# Tuning a nanobody against a DUF1330 domain

Target sequence: MAAYIIAQIDVTDLEGYKKYASQTVAIAESFGGKCLVKAGASEQIEGAGPDRHVVIEMPDVATAKAFYNSDVYRAILPIALKNSNRDLVIVEGV

Starting nanobody (VHH): EVQLLESGGGEVQPGGSLRLSCAASGFTLETGVVSWYRQAPGKQREWVSYITSDGGTRYAESVKGRFTISRDNAKNTLYLQMSSLRAEDTAVYYCAKLVRVRDSSGFPIFELVWGQGTLVTVKP

Backbone model:
């Protein structure tokens, strides 16, 4: 079963955040990931939330966790945490 | 100069086996993540397998139990041992390596480097 990494991101420093964002697709792809949404145009239909969204399809939940916990991803993660407030979940697909 | 060069493709009967090789030059395969992908005619490229620096391996469900990824650090070469081959395994197979490079401002970033591919044809 595919898994999905879903992030909702409030970017607090765009120049800083781009140092992280520019390389996330390549890292995810090396783990078999496919980026489906990356900061695409969005319209808030209900509620309130950040305006930046990322959706990455992963081969399964275990691989999504391996990606997130990998040395390569962990090397760039502090850049994201310093330059944004974000919620990130791993969700199993159907 | 950074290069990945796949070899070992060819024609094979259903149920047969092949071993693909991916030789790296200009960088080491010992560190980071190295992957195999494949692309069948008219389809999008799909992930097959990866191996990490600590030897951890994962496989796409479609090849699990039939394909084995391995790495020979002394030869700086990645392998994909394929067995019980089926018609749906027909594709161009690519290796890919996540490499640390510098962007235009000198900041270190990760980039994915691809080989040229090797064709595997499983006869009907």
């Amino acid at each position: 079963m595919a898994a999905y990494i879903i992030a909702q991101i409030d970017v607090t420093d765009l120049e800083g955040y781009k140092k992280y964002a520019s390389q996330t697709v390549a890292i995810a792809e090396s783990f078999g990931g496919k980026c489906l949404v990356k900061a695409g145009a969005s319209e808030q239909i209900e509620g309130a939330g950040p305006d930046r969204h990322v959706v990455i399809e992963m081969p399964d939940v275990a691989t999504a966790k391996a990606f997130y916990n990998s040395d390569v991803y962990r090397a760039i993660l502090p850049i994201a945490l310093k330059n944004s407030n974000r919620d990130l979940v791993i969700v199993e697909g159907v | 100069e950074v290069q990945l060069l796949e070899s070992g493709g060819g024609e094979v009967q259903p149920g047969g086996s092949l071993r693909l090789s991916c030789a790296a030059s200009g960088f080491t395969l010992e560190t980071g993540v190295v992957s195999w992908y494949r692309q069948a005619p008219g389809k999008q490229r799909e992930w097959v397998s990866y191996i990490t620096s600590d030897g951890g391996t994962r496989y796409a469900e479609s090849v699990k139990g039939r394909f084995t990824i391995s790495r020979d650090n002394a030869k700086n070469t990645l392998y994909l041992q394929m067995s019980s081959l089926r018609a749906e395994d027909t594709a161009v197979y690519y290796c890919a390596k996540l490499v640390r490079v510098r962007d235009s401002s000198g900041f270190p970033i990760f980039e994915l480097v691809w080989g040229q591919g090797t064709l595997v044809t499983v006869k009907p």

The target was a DUF1330 domain-containing protein from Alphaproteobacteria. The site was mostly helical, with a hydrophobic patch (A26, I27, V72, I76), the aromatic F31, and polar residues including K19, Q23, E29, S30, D60 and T63. Numbering runs sequentially along each chain and follows no antibody scheme.

All structures and outcomes here were computed, and none was checked by experiment. Each mutant was built from and compared with the working design, meaning the best one up to that point.

## CDR2 and the rim of the site

The first mutant carried E111A, at a CDR3 glutamate that only grazed target A26. It was predicted to be tolerated, with no real gain, and was not kept. Alanine grazed the same residue, suggesting that the carboxylate had contributed little.

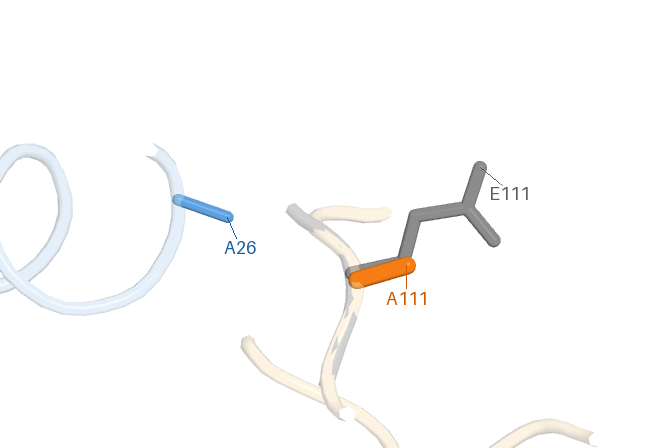
E111A beside target A26, with the old side chain in gray, the new one in orange and target residues in blue. Dashes in these pictures mark polar contacts in a single prediction; the text goes by what most predictions agree on, which may be fewer bonds.

Next came R58S with R100Y. In CDR2, R58 formed a salt bridge with target D60 and both hydrogen-bonded to and leaned on target T63, while R100 in CDR3 brushed target A75. The pair was predicted to be damaging and was dropped. Serine kept a hydrogen bond to T63 but lost the salt bridge, and tyrosine made no lasting contact. Binder Y37 traded its packing against target E29 for a hydrogen bond to the target S30 backbone, and binder D103 and S105 let go of target K19. The lost charge pairs may explain the result, though neither change was isolated.

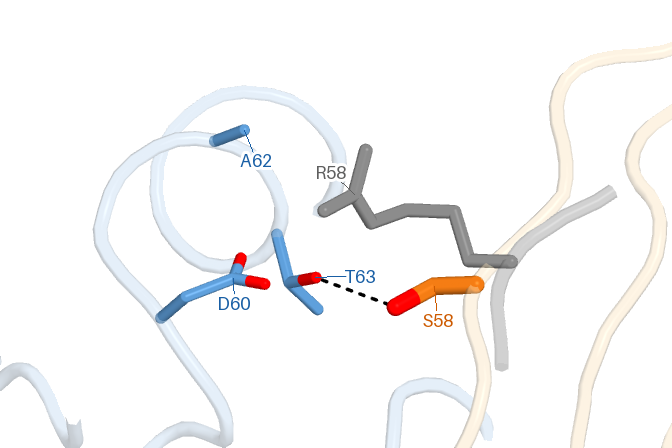
R58S with target D60, A62 and T63.

G56S altered a CDR2 glycine that had no stable contact with the target. The prediction was neutral, so the working design stayed as it was. Serine did not engage the target either.

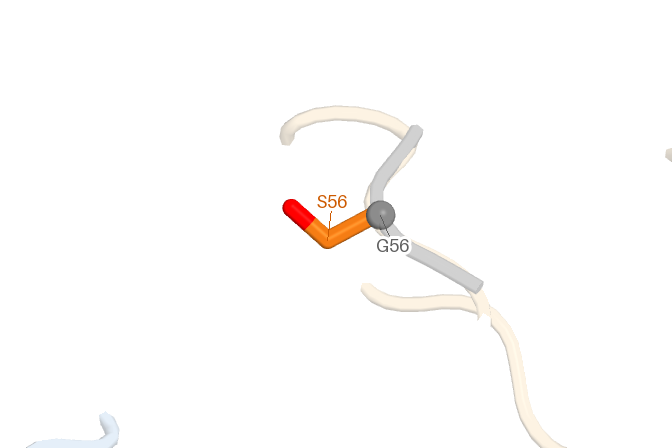
G56S, with no target residue near enough to be drawn.

G56S was then paired with G32Y, at a CDR1 glycine that also lacked a steady partner. This mutant was predicted to be advantageous and became the working design. The tyrosine rested against target V72, while S56 remained unengaged. Since G56S alone had made no difference, the gain probably came from the ring covering more of the hydrophobic patch.

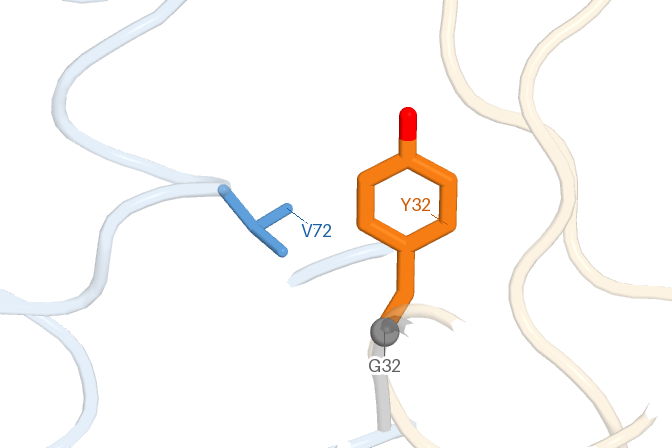
G32Y with target V72.

## The loops over the target helices

R58L and I109L came together. By this stage binder R58 lay against target A62 and T63, and I109 in CDR3 lay against target Q23. The combination was predicted to be severely damaging and was discarded. No reliable binding pose emerged, leaving no new contacts to inspect. Leucine may be a poor substitute for a long, charged side chain near target D60, but either change could have been responsible.

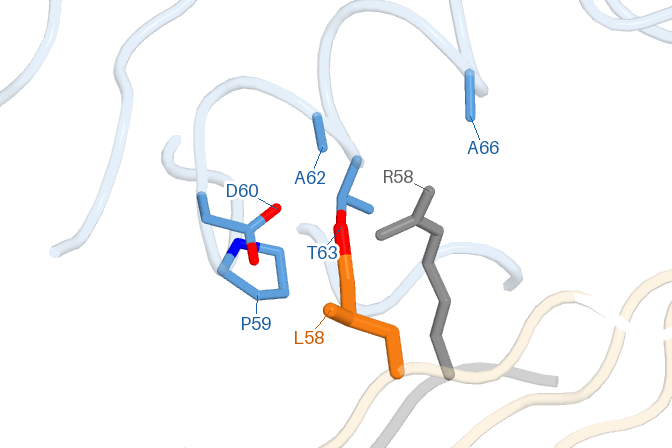
R58L with target P59, D60, A62, T63 and A66.

Another mutant combined V33S and L112Y. In CDR1, V33 touched target S30 and F31, and in CDR3, L112 touched target A26 and E29. Heavy damage was predicted, and the mutant, which could not be placed with confidence, was set aside. Serine may have removed useful nonpolar surface, or tyrosine may have crowded the helix.

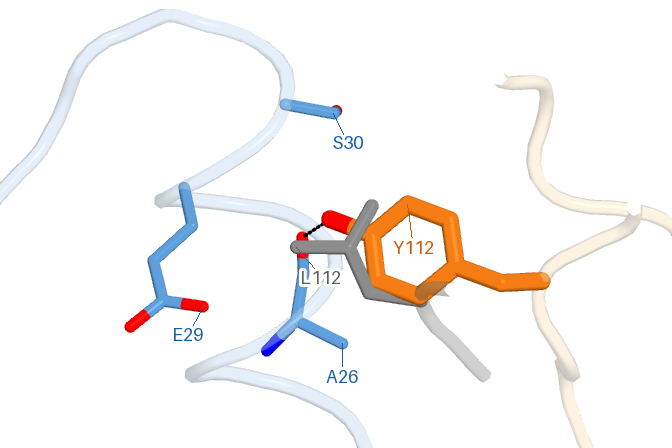
L112Y with target A26, E29 and S30.

I109H was tried alongside E111A, where the isoleucine sat against target Q23 and the glutamate skimmed target A26. Together they were predicted to be advantageous, and both were carried forward. The new residues kept the same partners, and binder S105 lost a hydrogen bond to target K19, so the contacts did not explain the gain. Histidine might suit a polar glutamine neighbor, but its effect was not separated from that of E111A in this background.

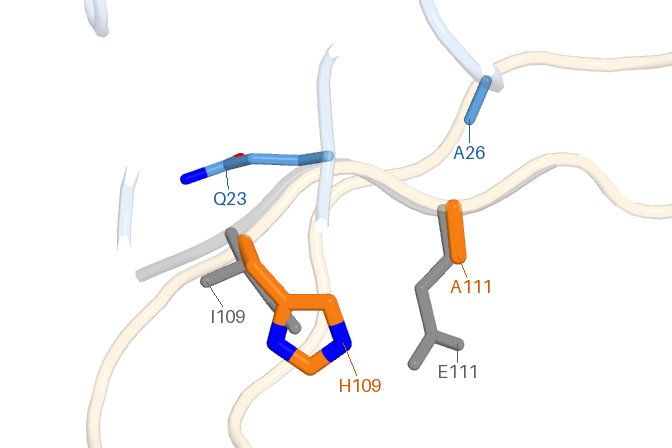
I109H and E111A with target Q23 and A26.

F110H changed a CDR3 phenylalanine that nestled among target Q23, I27, V72 and I76 and hydrogen-bonded to Q23 through its backbone. This single change was predicted to be severely damaging and was rejected. The model gave no trustworthy pose. A smaller, more polar ring probably could not replace phenylalanine against those aliphatic side chains.

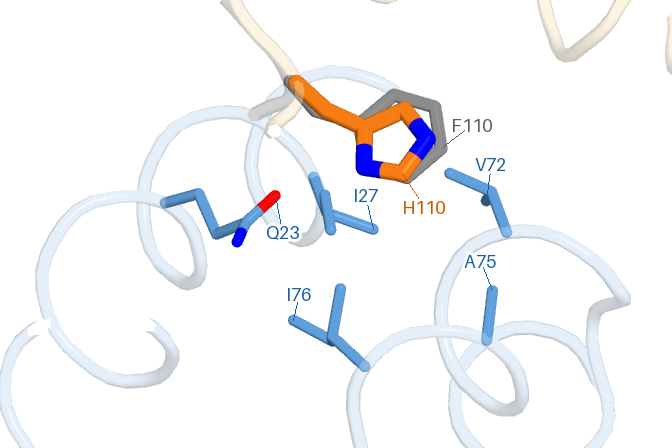
F110H with target Q23, I27, V72, A75 and I76.

R58Y was combined with L98M. Binder R58 contacted target A62 and T63, while L98 in CDR3 fitted between target A26, I27, S30 and V72. The prediction was again strongly damaging, with no dependable placement, and neither change was kept. Flexible methionine may have fitted less well than branched leucine, or the loss of arginine may have been the problem.

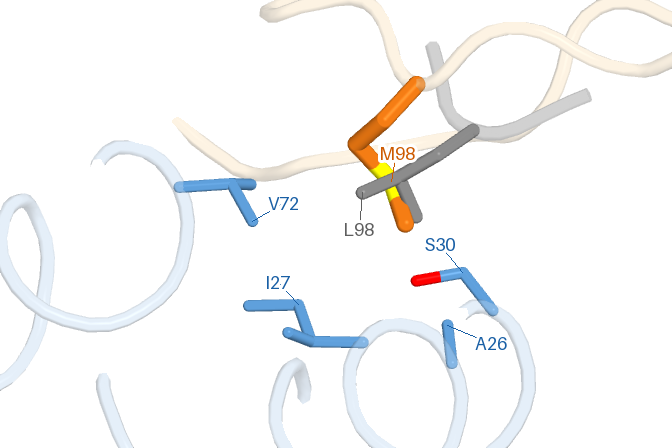
L98M with target A26, I27, S30 and V72.

T28I and F110D followed. Binder T28 in CDR1 had no persistent contact, whereas F110 still occupied the hydrophobic patch beside target Q23. Predicted to be highly damaging, this mutant yielded no convincing complex and was dropped. Burying a carboxylate among nonpolar groups is costly, so F110D was the likelier cause, in line with F110H, although T28I was never tested alone.

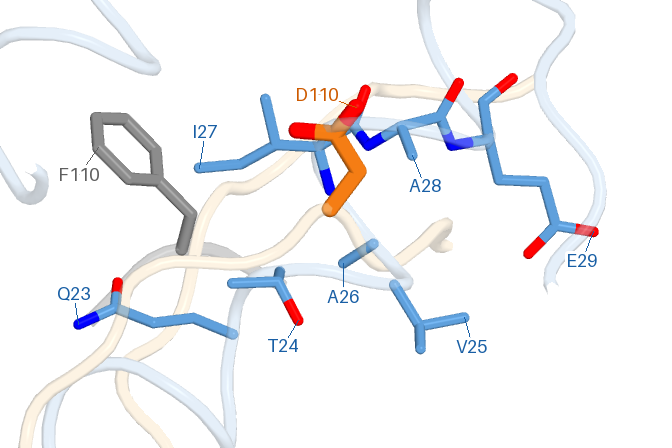
F110D, overlaid on the earlier design's pose, with target Q23, T24, V25, A26, I27, A28 and E29.

## Around target F31

V34A shortened a CDR1 residue that made no steady contact with the target. It was predicted to be advantageous and joined the working design. Alanine made no steady contact either, but binder T52 now met target F31. The smaller side chain may have let the neighboring CDR2 settle closer, which would make the benefit indirect.

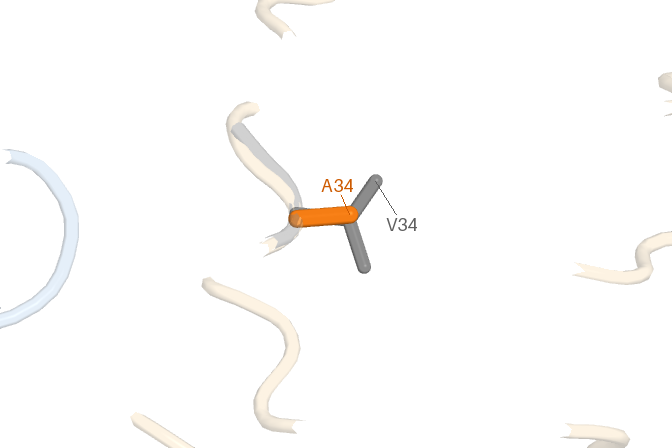
V34A, with no target residue within drawing range.

Y50I and F107N replaced two aromatics: Y50 in CDR2 lay against target F31, and F107 in CDR3 lay along target K19. The mutant was predicted to be very damaging and was not retained. Isoleucine still reached F31, but asparagine had no stable partner. New contacts from binder H109 to target S22 and from binder F110 to target A75 did not compensate. Poorer coverage of F31, the loss of the K19 contact, or both could account for this.

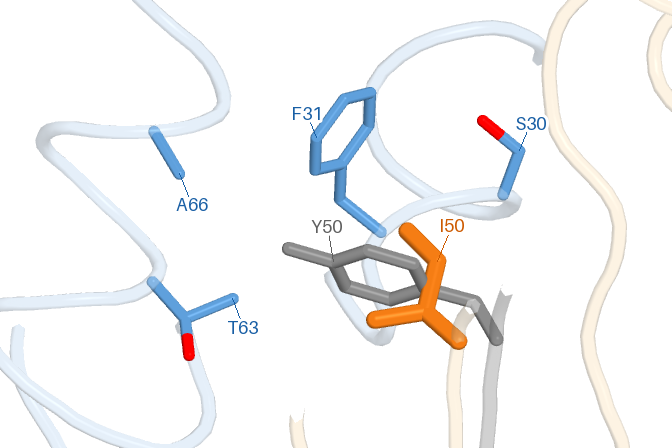
Y50I with target S30, F31, T63 and A66.

## The CDR3 tip at target K19 and Q23

H109D changed the histidine resting on target Q23. It was predicted to be damaging, so histidine stayed. Aspartate still touched Q23, and the contacts alone offered no explanation. A short, charged side chain may pay more for shedding water at this spot.

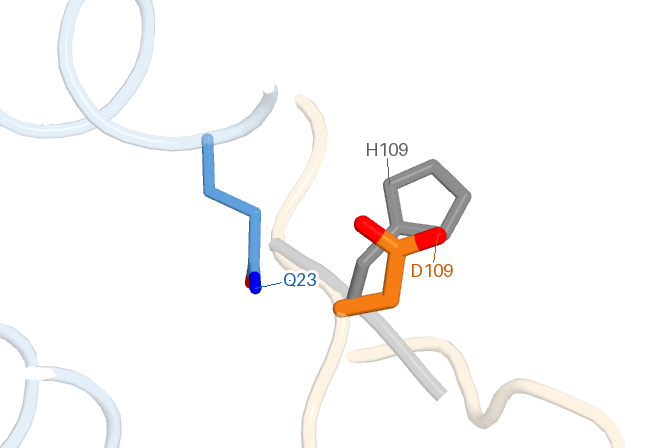
H109D with target Q23.

T52D was paired with F107W, at binder residues touching target F31 and K19 respectively. The two were predicted to be tolerated, without an improvement, and were not adopted. Aspartate kept the F31 contact, and tryptophan spanned target K19 and Q23. There seemed to be room for a larger ring, although opposing effects of the two changes could have cancelled.

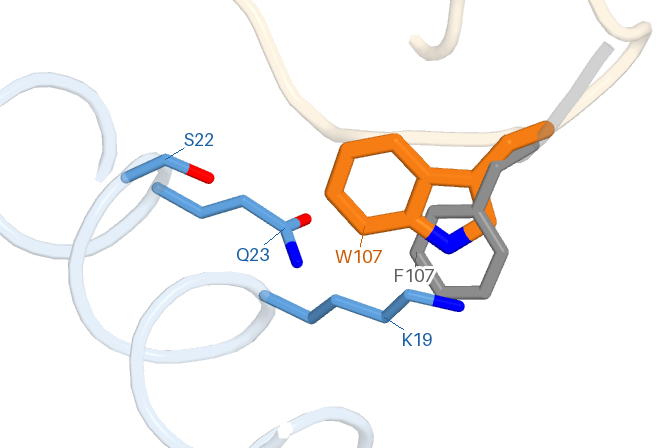
F107W with target K19, S22 and Q23.

F107D put an acid in place of the ring lying along target K19. The predicted effect was neutral, and phenylalanine remained. Aspartate formed a salt bridge with K19. Lysine offers both a hydrocarbon stem and a charged tip, so one kind of contact apparently stood in for the other.

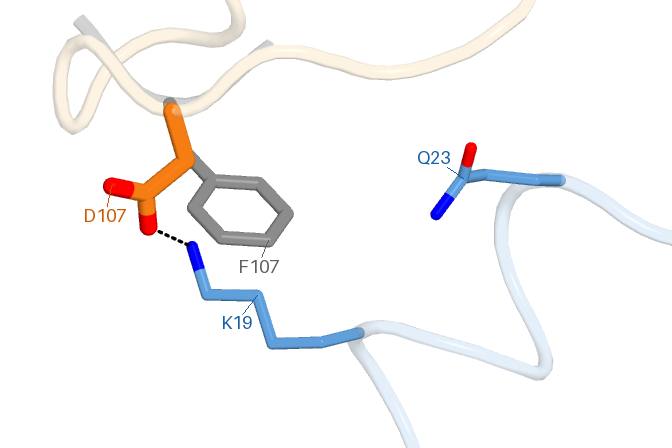
F107D with target K19 and Q23.

H109I restored the original residue where histidine met target Q23. The reversion was predicted to be tolerated, leaving the working design unchanged. Isoleucine also met Q23, and binder F107 gained a contact with target I79. Histidine thus had no clear edge in this background, a reason not to credit it alone for the earlier gain.

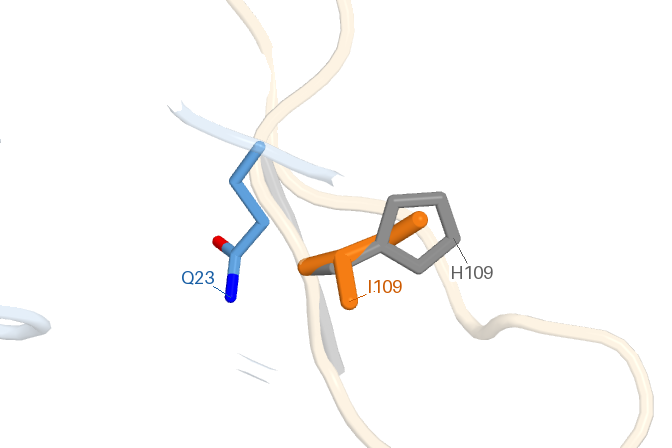
H109I with target Q23.

## The interface as a whole

The best design carried G32Y, V34A, G56S, I109H and E111A. Its modelled interface was confident and was predicted to be far better than the starting one.

Final sequence: EVQLLESGGGEVQPGGSLRLSCAASGFTLETYVASWYRQAPGKQREWVSYITSDGSTRYAESVKGRFTISRDNAKNTLYLQMSSLRAEDTAVYYCAKLVRVRDSSGFPHFALVWGQGTLVTVKP

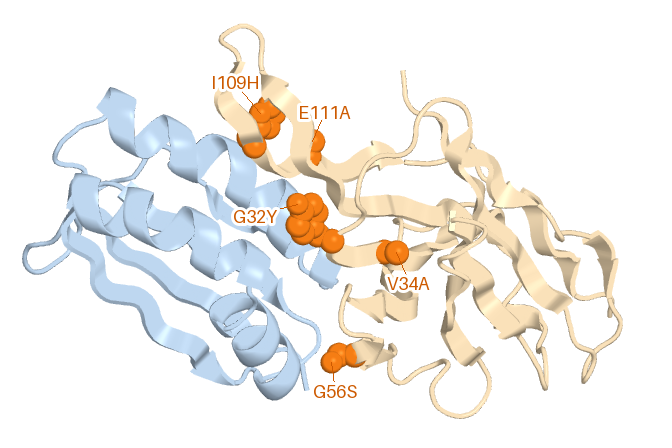
The final complex, with the target in pale blue, the binder in pale orange and side chains that differ from the start as orange spheres.

The predictions favored nonpolar coverage of the target's hydrophobic patch, most clearly by phenylalanine at binder position 110, supported by L98 and a tyrosine at 32. Binder V33, Y50 and T52 covered target F31, helped by a small residue at binder position 34. Binder L112 and W114 lay against target E29, while binder S35 and Y37 hydrogen-bonded to the target backbone. Framework Q44 and R45 added polar links to target K34 and E29.

The CDR3 tip allowed more choice. Position 107 accepted an aromatic or an acid that engaged target K19, and 109 accepted histidine or isoleucine. The predictions argued against polar or charged residues at 110 and against aspartate at 109. They also favored leaving binder V33, Y50, R58, L98 and L112 alone, with the caveat that each was only ever changed alongside another residue.